The target is the flagellar protein FlgN from Sphingomonadaceae.

Target sequence: MTNQRRAERASRSARYLSEEKFQALTGQVQTSYEKLDELLAHMLRMHADMIDTARTAGLEPEKGQKLFRKLNTCVSDLVISREDLVGAHLEATRIRMRTNQAERADGCYSPRPLIEGHQNGIRLVG

Starting minibinder sequence: DDDDVDSLLSSARRMLDSLKEAAKSDDSSSAQTTLGRMENALKIFESLAKSASGFDDSVEGRFFRRTLRRLLKDFIDIQAFLFSLLSS

Backbone model:
Amino acid sequence: MTNQRRAERASRSARYLSEEKFQALTGQVQTSYEKLDELLAHMLRMHADMIDTARTAGLEPEKGQKLFRKLNTCVSDLVISREDLVGAHLEATRIRMRTNQAERADGCYSPRPLIEGHQNGIRLVG
Amino acid sequence: DDDDVDSLLSSARRMLDSLKEAAKSDDSSSAQTTLGRMENALKIFESLAKSASGFDDSVEGRFFRRTLRRLLKDFIDIQAFLFSLLSS
Repeated sequence: MTNQRRAERASRSARYLSEEKFQALTGQVQTSYEKLDELLAHMLRMHADMIDTARTAGLEPEKGQKLFRKLNTCVSDLVISREDLVGAHLEATRIRMRTNQAERADGCYSPRPLIEGHQNGIRLVG
Repeated sequence: DDDDVDSLLSSARRMLDSLKEAAKSDDSSSAQTTLGRMENALKIFESLAKSASGFDDSVEGRFFRRTLRRLLKDFIDIQAFLFSLLSS
């Protein structure tokens, strides 16, 4: 089974994703943005401290330049990775919009009131 | 893929321990600050790895795991370079 076939099946299954499951997945993505941004900010602070340490220690300029390149590679990869996360997030959002729009178009009728005592109806009011 | 991220996390932890040992004789506050920031960065990597486990079957999860491997390799490369500076 190819990855393409798996991706197609996953995309079709997303049409029936419940609102609560989709919100949970969206929350995981938002938490990942926050942690990735936290990492980026922390790595920048670490870069500054490493530069200060190298200056104080009198690190040779050639070795300092090599350090700067490695730090810059890491920051660049962090930024590129964040761009990749944005792309994945937008694709997930596009799938959600297809699912929600189809459900909302079908929901032009007036749904029945919540079924009393029915666990799903009561718990889904929200 | 989990094994790759977990293996890299273990490698980064071992390298950090080696850096702390190699810098043991350096009492400067700037060196200890840098080691502390590296410890905190590794903790953030560990937290990201836990978040990536929640994505296992999604497109986001595959991107996140590939992203973590890339970033951890960069972090380990920085650790290895610092270790070579302390050892020379």

All structures here were modeled, so every effect on binding is a prediction rather than a measurement.

The first design changed Ala41Gly in the binder's second helix, and predicted affinity stayed about level. The alanine had only grazed target Leu39, His42 and Met43, and the glycine made a backbone hydrogen bond to His42. The methyl group apparently contributed little, and the starting design remained the running best.

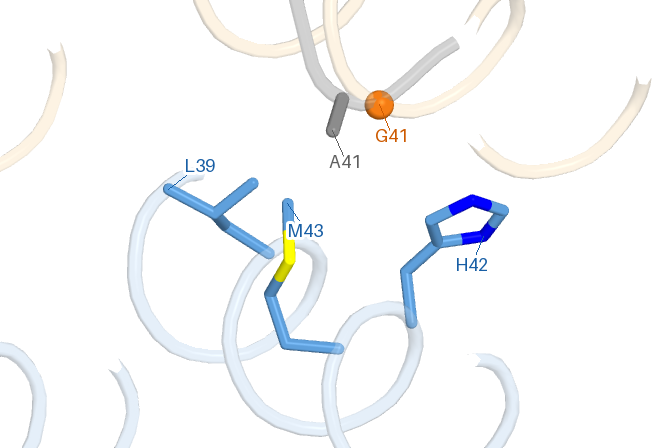
Ala41Gly beside target Leu39, His42 and Met43, with the old side chain in gray, the new in orange and target residues in blue. In every panel, a dashed line is a polar contact in that particular model; a bond that most other predictions lack is treated as absent in the text.

Arg70Glu, Asp74Trp and Phe81Asp, all in the third helix, together made the design far less likely to bind, by the model. Arg70 had lain against target Asp77, hydrogen-bonded to Ser81 and formed a salt bridge with Asp84; glutamate, now sharing the charge of those aspartates, merely brushed Ser81. Trp74 kept the contact with target Cys74 and removed a like-charge pairing with Asp77. Asp81 formed a salt bridge with target Lys70 but gave up the ring's packing on Lys66 and Leu67. Both the charge reversal and the lost ring were plausible costs.

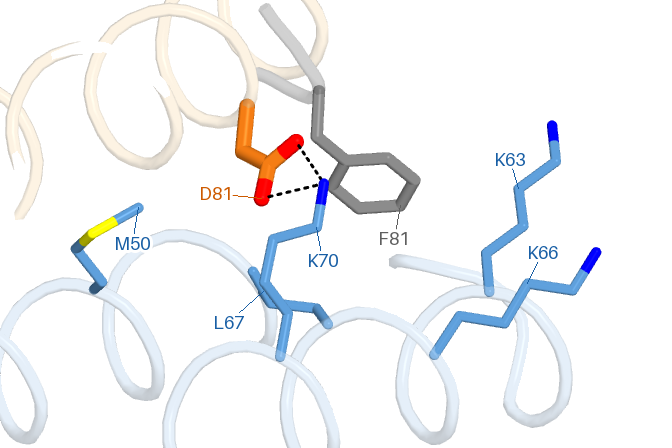
Phe81Asp with target Met50, Lys63, Lys66, Leu67 and Lys70.

With Ala31Gly, in the second helix, the design ranked about the same. Alanine had scarcely reached target Thr53, and glycine made no lasting contact. Binder Thr34 also lost its hydrogen bond to Thr53, with no evident penalty.

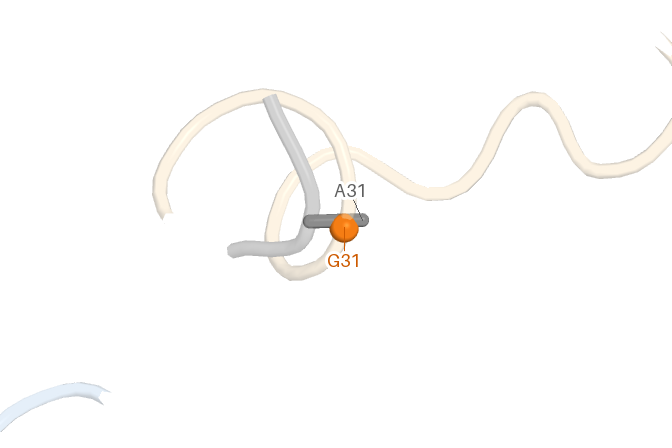
Ala31Gly, with no target residue near enough to be drawn.

Predicted affinity fell when Ser30Asn in the second helix was combined with Phe64Val and Leu71Phe in the third. Asn30 kept serine's contacts with target Thr53 and added a hydrogen bond to Thr56. Val64 hardly reached target Ser32, where the phenylalanine had rested. Phe71 retained target Leu78 but exchanged Asp77 for Leu39 and Ser81. Removing one ring may have left a gap, or adding the other may have crowded the helices; the design could not distinguish these.

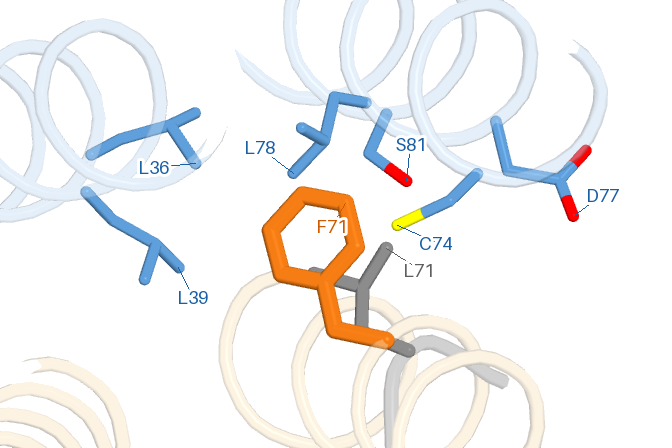
Leu71Phe among target Leu36, Leu39, Cys74, Asp77, Leu78 and Ser81.

Thr34Ala, Asn40Ala and Phe45Leu, all in the second helix, left the ranking essentially unchanged. Ala34 lost threonine's packing on target Met50 and its hydrogen bond to Thr53, Ala40 largely withdrew from target His42, and Leu45 covered target Leu39 as phenylalanine had. These side chains seemed dispensable, although a new salt bridge between binder Glu60 and target Arg96 might have offset a loss.

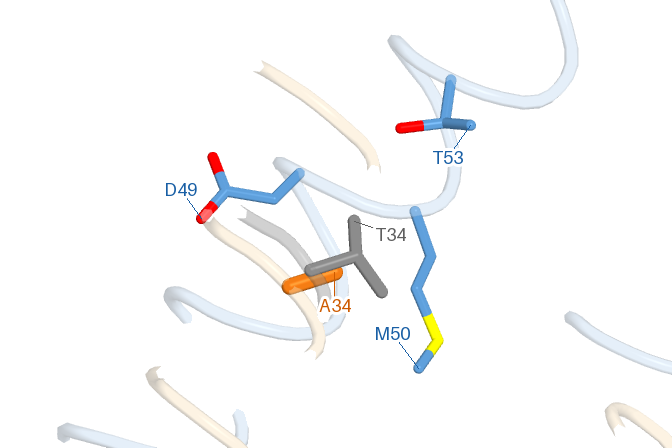
Thr34Ala near target Asp49, Met50 and Thr53.

The next design carried Phe55Ser at the end of the second helix with Asp74Asn and Ile78Val in the third, and it ranked far worse. Ser55 replaced ring packing on target Gln28 with a hydrogen bond. Asn74 hydrogen-bonded to target Asp77, relieving the like-charge pairing, but no longer leaned on Cys74. Val78 still reached target Lys70 and Leu71, yet lost isoleucine's contacts with Met50 and Cys74. The new polar bonds probably could not repay so much lost nonpolar contact.

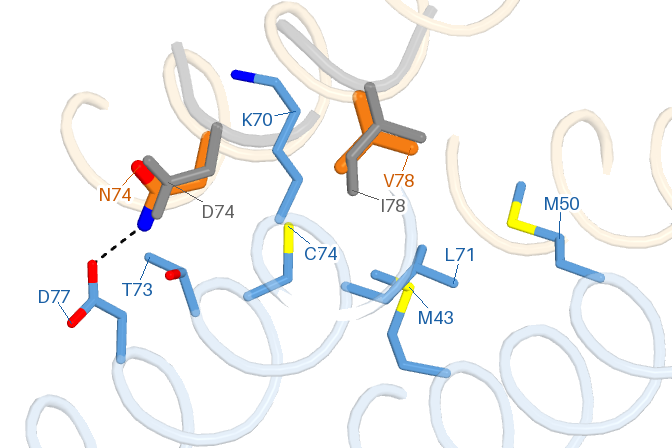
Ile78Val and Asp74Asn with target Met43, Met50, Lys70, Leu71, Thr73, Cys74 and Asp77.

Arg37Glu, alone in the second helix, raised predicted affinity and became the running best. Arginine had stretched across target His42, Arg45, Met46 and Asp49, forming a salt bridge with the aspartate. Glutamate kept the backbone hydrogen bond to His42 and all of that packing except on Arg45, but put a negative charge beside Asp49. The contacts did not readily explain the gain, though removing a positive charge from beside target Arg45 may have helped.

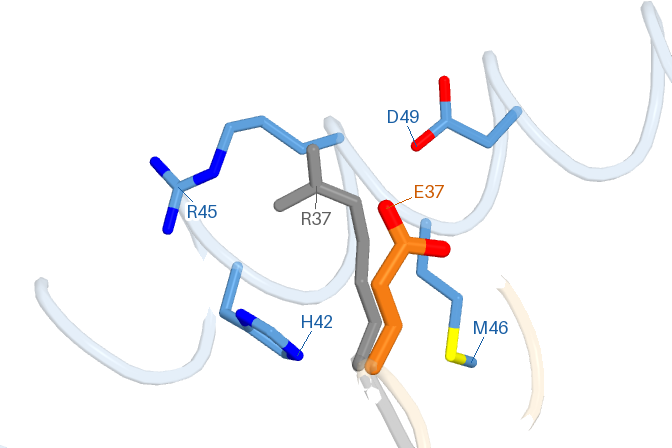
Arg37Glu facing target His42, Arg45, Met46 and Asp49.

On that background, Leu82Phe in the third helix made the design neither more nor less likely to bind, by the model. Leucine had rested on target Leu67, whereas the ring lay against Met50 and Thr53. Binder Ser30 gained hydrogen bonds to Thr53 while binder Glu37 lost contacts with His42 and Asp49, suggesting an even trade. The change was not kept.

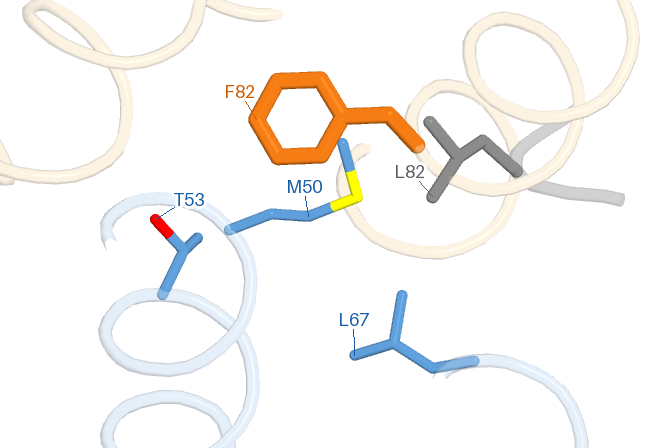
Leu82Phe with target Met50, Thr53 and Leu67.

Ala41Asp and Ile44Leu in the second helix, with Leu85Val in the third, lowered predicted affinity. Asp41 hydrogen-bonded to target His42 and pressed against His42 and Met43, where alanine had made only glancing contact. Leu44 met target Glu38, Leu39 and His42 just as isoleucine had, and Val85 kept target Leu59 but lost Lys63. Burying a carboxylate beside methionine could have been costly, particularly as glycine had been tolerated there, but the other changes may have contributed.

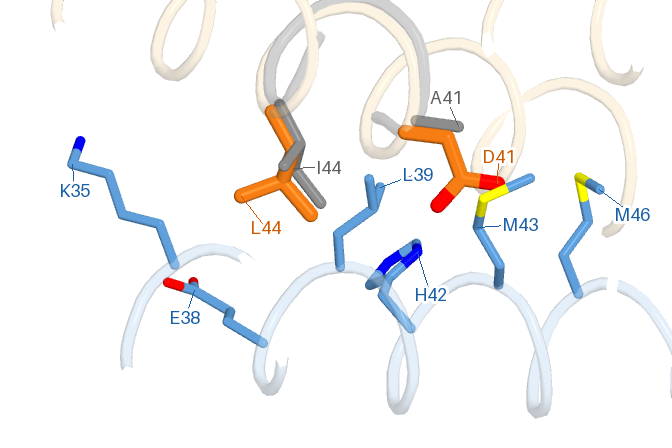
Ile44Leu and Ala41Asp with target Lys35, Glu38, Leu39, His42, Met43 and Met46.

Glu37Tyr ranked about level with the running best, which kept its glutamate. Tyrosine preserved the backbone hydrogen bond to target His42 and the packing on His42, Met46 and Asp49, while reaching Arg45 and removing the like-charge pairing. A negative charge was therefore apparently unnecessary, consistent with the earlier gain having come from losing the arginine.

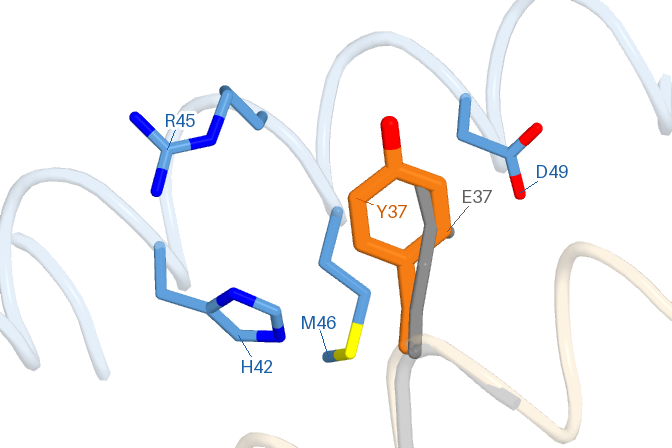
Glu37Tyr against target His42, Arg45, Met46 and Asp49.

Predicted affinity dropped sharply with Glu37Ile and two third-helix changes, Phe75Gln and Ile78Phe. Ile37 held on to target His42 and Met46 but lost Asp49. Gln75, like the phenylalanine before it, only skimmed target Met43. Phe78 kept target Leu71, left Lys70 and reached Met46, Met50 and Leu67, while neighboring binder residues lost packing on Met50, Cys74 and Lys70. The ring may have been too bulky for this groove, and glutamine may have weakened the binder's own core, but neither was tested alone.

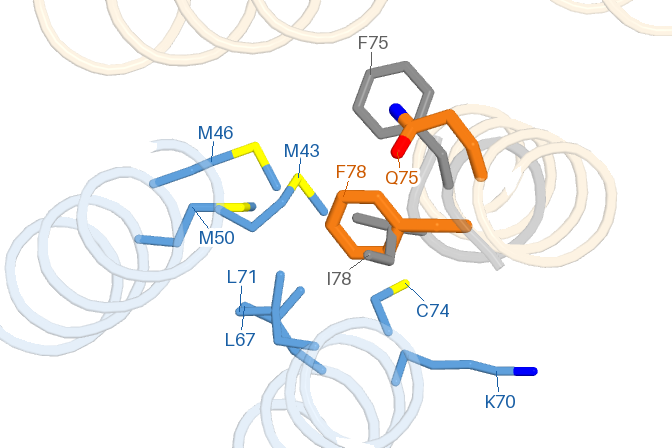
Ile78Phe and Phe75Gln with target Met43, Met46, Met50, Leu67, Lys70, Leu71 and Cys74.

Ser30Glu, Ser47Arg and Phe55Tyr, spread along the second helix, produced no clear shift in predicted affinity. Glu30 sat on target Thr53 as serine had. Arg47 replaced a hydrogen bond to target Lys35 with packing and gained a salt bridge to Glu38, at the price of a like charge near the lysine. Phe55 had by now been covering target Leu25, Gln28 and Val29; tyrosine packed only on Gln28 but hydrogen-bonded to Ser32 and to the backbone of Gln28 and Val29. Gains and losses seemed to balance.

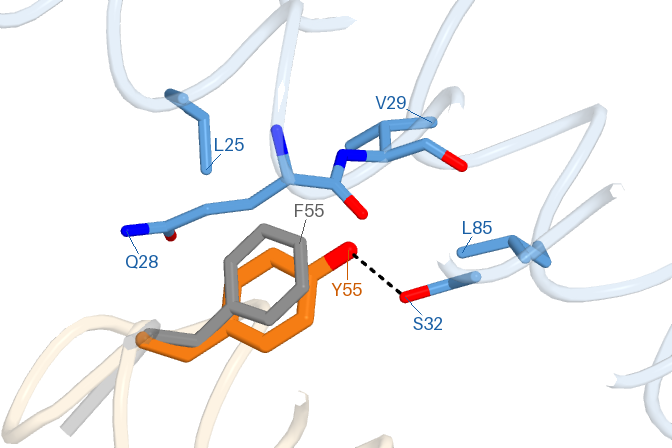
Phe55Tyr with target Leu25, Gln28, Val29, Ser32 and Leu85.

Combining Ser51Ile in the second helix, Ser58Thr in the following loop and Leu82Phe made the design more likely to bind, by the model, and all three joined Glu37 in the new running best. Ser51 had barely reached target Thr31, Ser32 and Lys35, whereas isoleucine settled against Thr31. Thr58 came lightly against target Leu25 and Arg96, where serine had made no stable contact. Phe82 again exchanged target Leu67 for Met50 and Thr53. Since it had been neutral alone, the gain presumably required one or both of the other changes, with isoleucine's added nonpolar contact the most visible candidate.

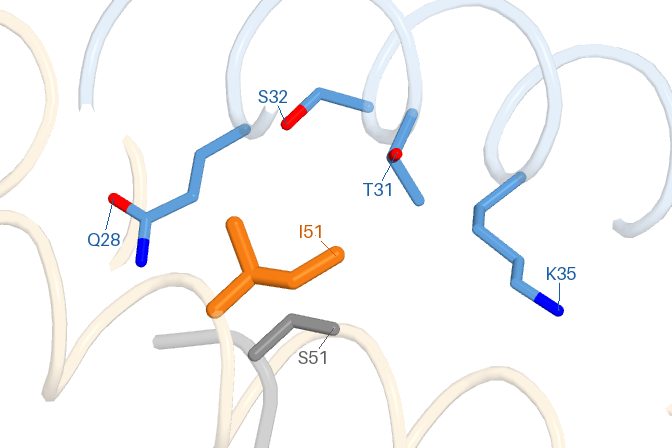
Ser51Ile beside target Gln28, Thr31, Ser32 and Lys35.

A design with Thr34Val, Glu37Asp and Phe64Tyr ranked worse. Val34 packed on target Asp49 and Met50 but could not make threonine's hydrogen bonds to their backbone. In the running best, Glu37 had hydrogen-bonded to target His42 and formed a salt bridge with Arg45; the shorter aspartate lost both while staying near the negative Asp49. Tyr64 kept the packing on target Ser32 and Leu85 and added a hydrogen bond to Ser32. Aspartate's poor reach was a plausible cause, though it was not isolated.

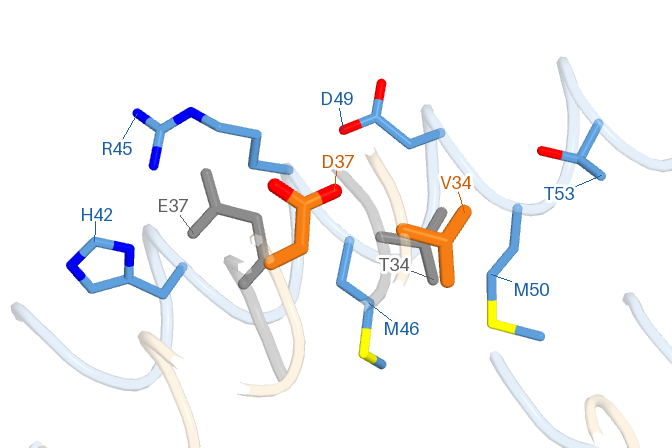
Glu37Asp and Thr34Val with target His42, Arg45, Met46, Asp49, Met50 and Thr53.

Phe55Asn on its own reduced predicted affinity. The ring's packing across target Leu25, Gln28 and Val29 gave way to a hydrogen bond with Gln28. Nearby, binder Asp56 lost its salt bridge to target Lys21, and binder Val59 left target Ala88 and Glu91. Together with the serine and tyrosine designs, this suggested that an aromatic ring helped seat this end of the binder.

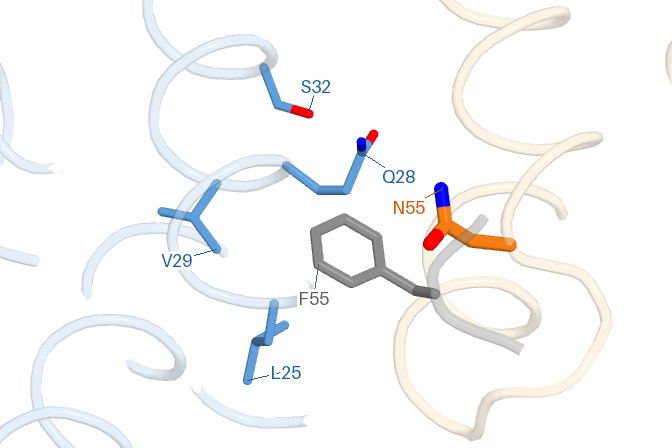
Phe55Asn near target Leu25, Gln28, Val29 and Ser32.

Leu48Phe in the second helix, with Val59Phe and Phe81Val in the third, left the design less likely to bind, by the model. Phe48 extended leucine's contact with target Lys35 to Ser32 and Leu36. Phe59 found no steady partner, whereas valine had rested on target Ala88 and Glu91. Val81 retained target Lys66 and Leu67 but lost Leu59, Lys63 and Lys70. That shrinkage echoed Phe81Asp and may have contributed, although the ring was never removed alone.

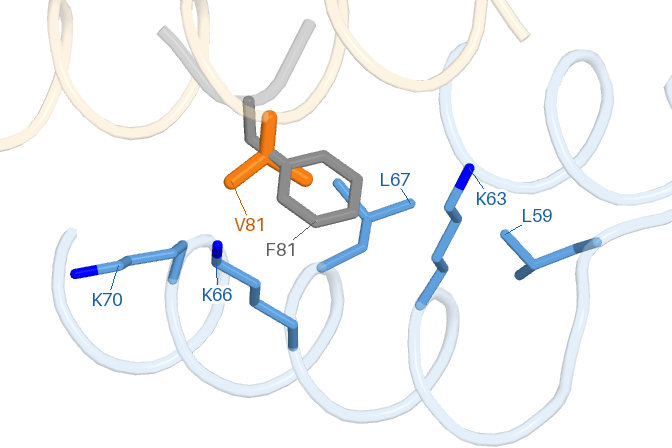
Phe81Val with target Leu59, Lys63, Lys66, Leu67 and Lys70.

The best design overall carried Arg37Glu, Ser51Ile, Ser58Thr and Leu82Phe. It ranked far better than the start, and its interface was predicted with confidence.

Final sequence: DDDDVDSLLSSARRMLDSLKEAAKSDDSSSAQTTLGEMENALKIFESLAKIASGFDDTVEGRFFRRTLRRLLKDFIDIQAFFFSLLSS

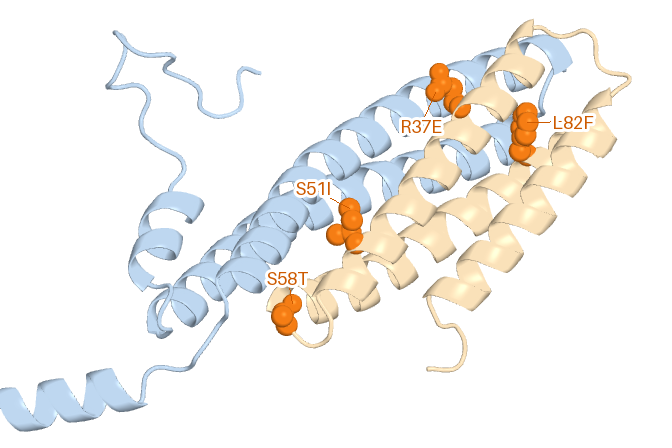
The final complex, with the target in pale blue, the binder in pale orange and side chains that differ from the start as orange spheres.

For FlgN, the predictions favored two binder helices presenting well-fitted nonpolar side chains. The clearest preference was an aromatic ring at binder position 55, over target Leu25, Gln28 and Val29. At binder position 37, facing target His42, Arg45 and Met46, glutamate or tyrosine was preferable to arginine.

Evidence from combined changes was less certain. It favored binder Ile51 against target Thr31, in company with Thr58 and Phe82, and keeping binder Ile78 in the groove by target Met50, Leu71 and Cys74, where both smaller and larger residues appeared in much poorer designs. It also supported binder Phe81 across target Leu67 and the surrounding lysines, Phe64 by target Ser32, and Arg70 near target Asp77 and Asp84. Binder position 41 seemed best left small and uncharged, while positions 31, 34, 40 and 45 tolerated trimming. Above all, the predictions discouraged trading a well-packed ring for a short polar side chain, even one that gained a hydrogen bond or salt bridge.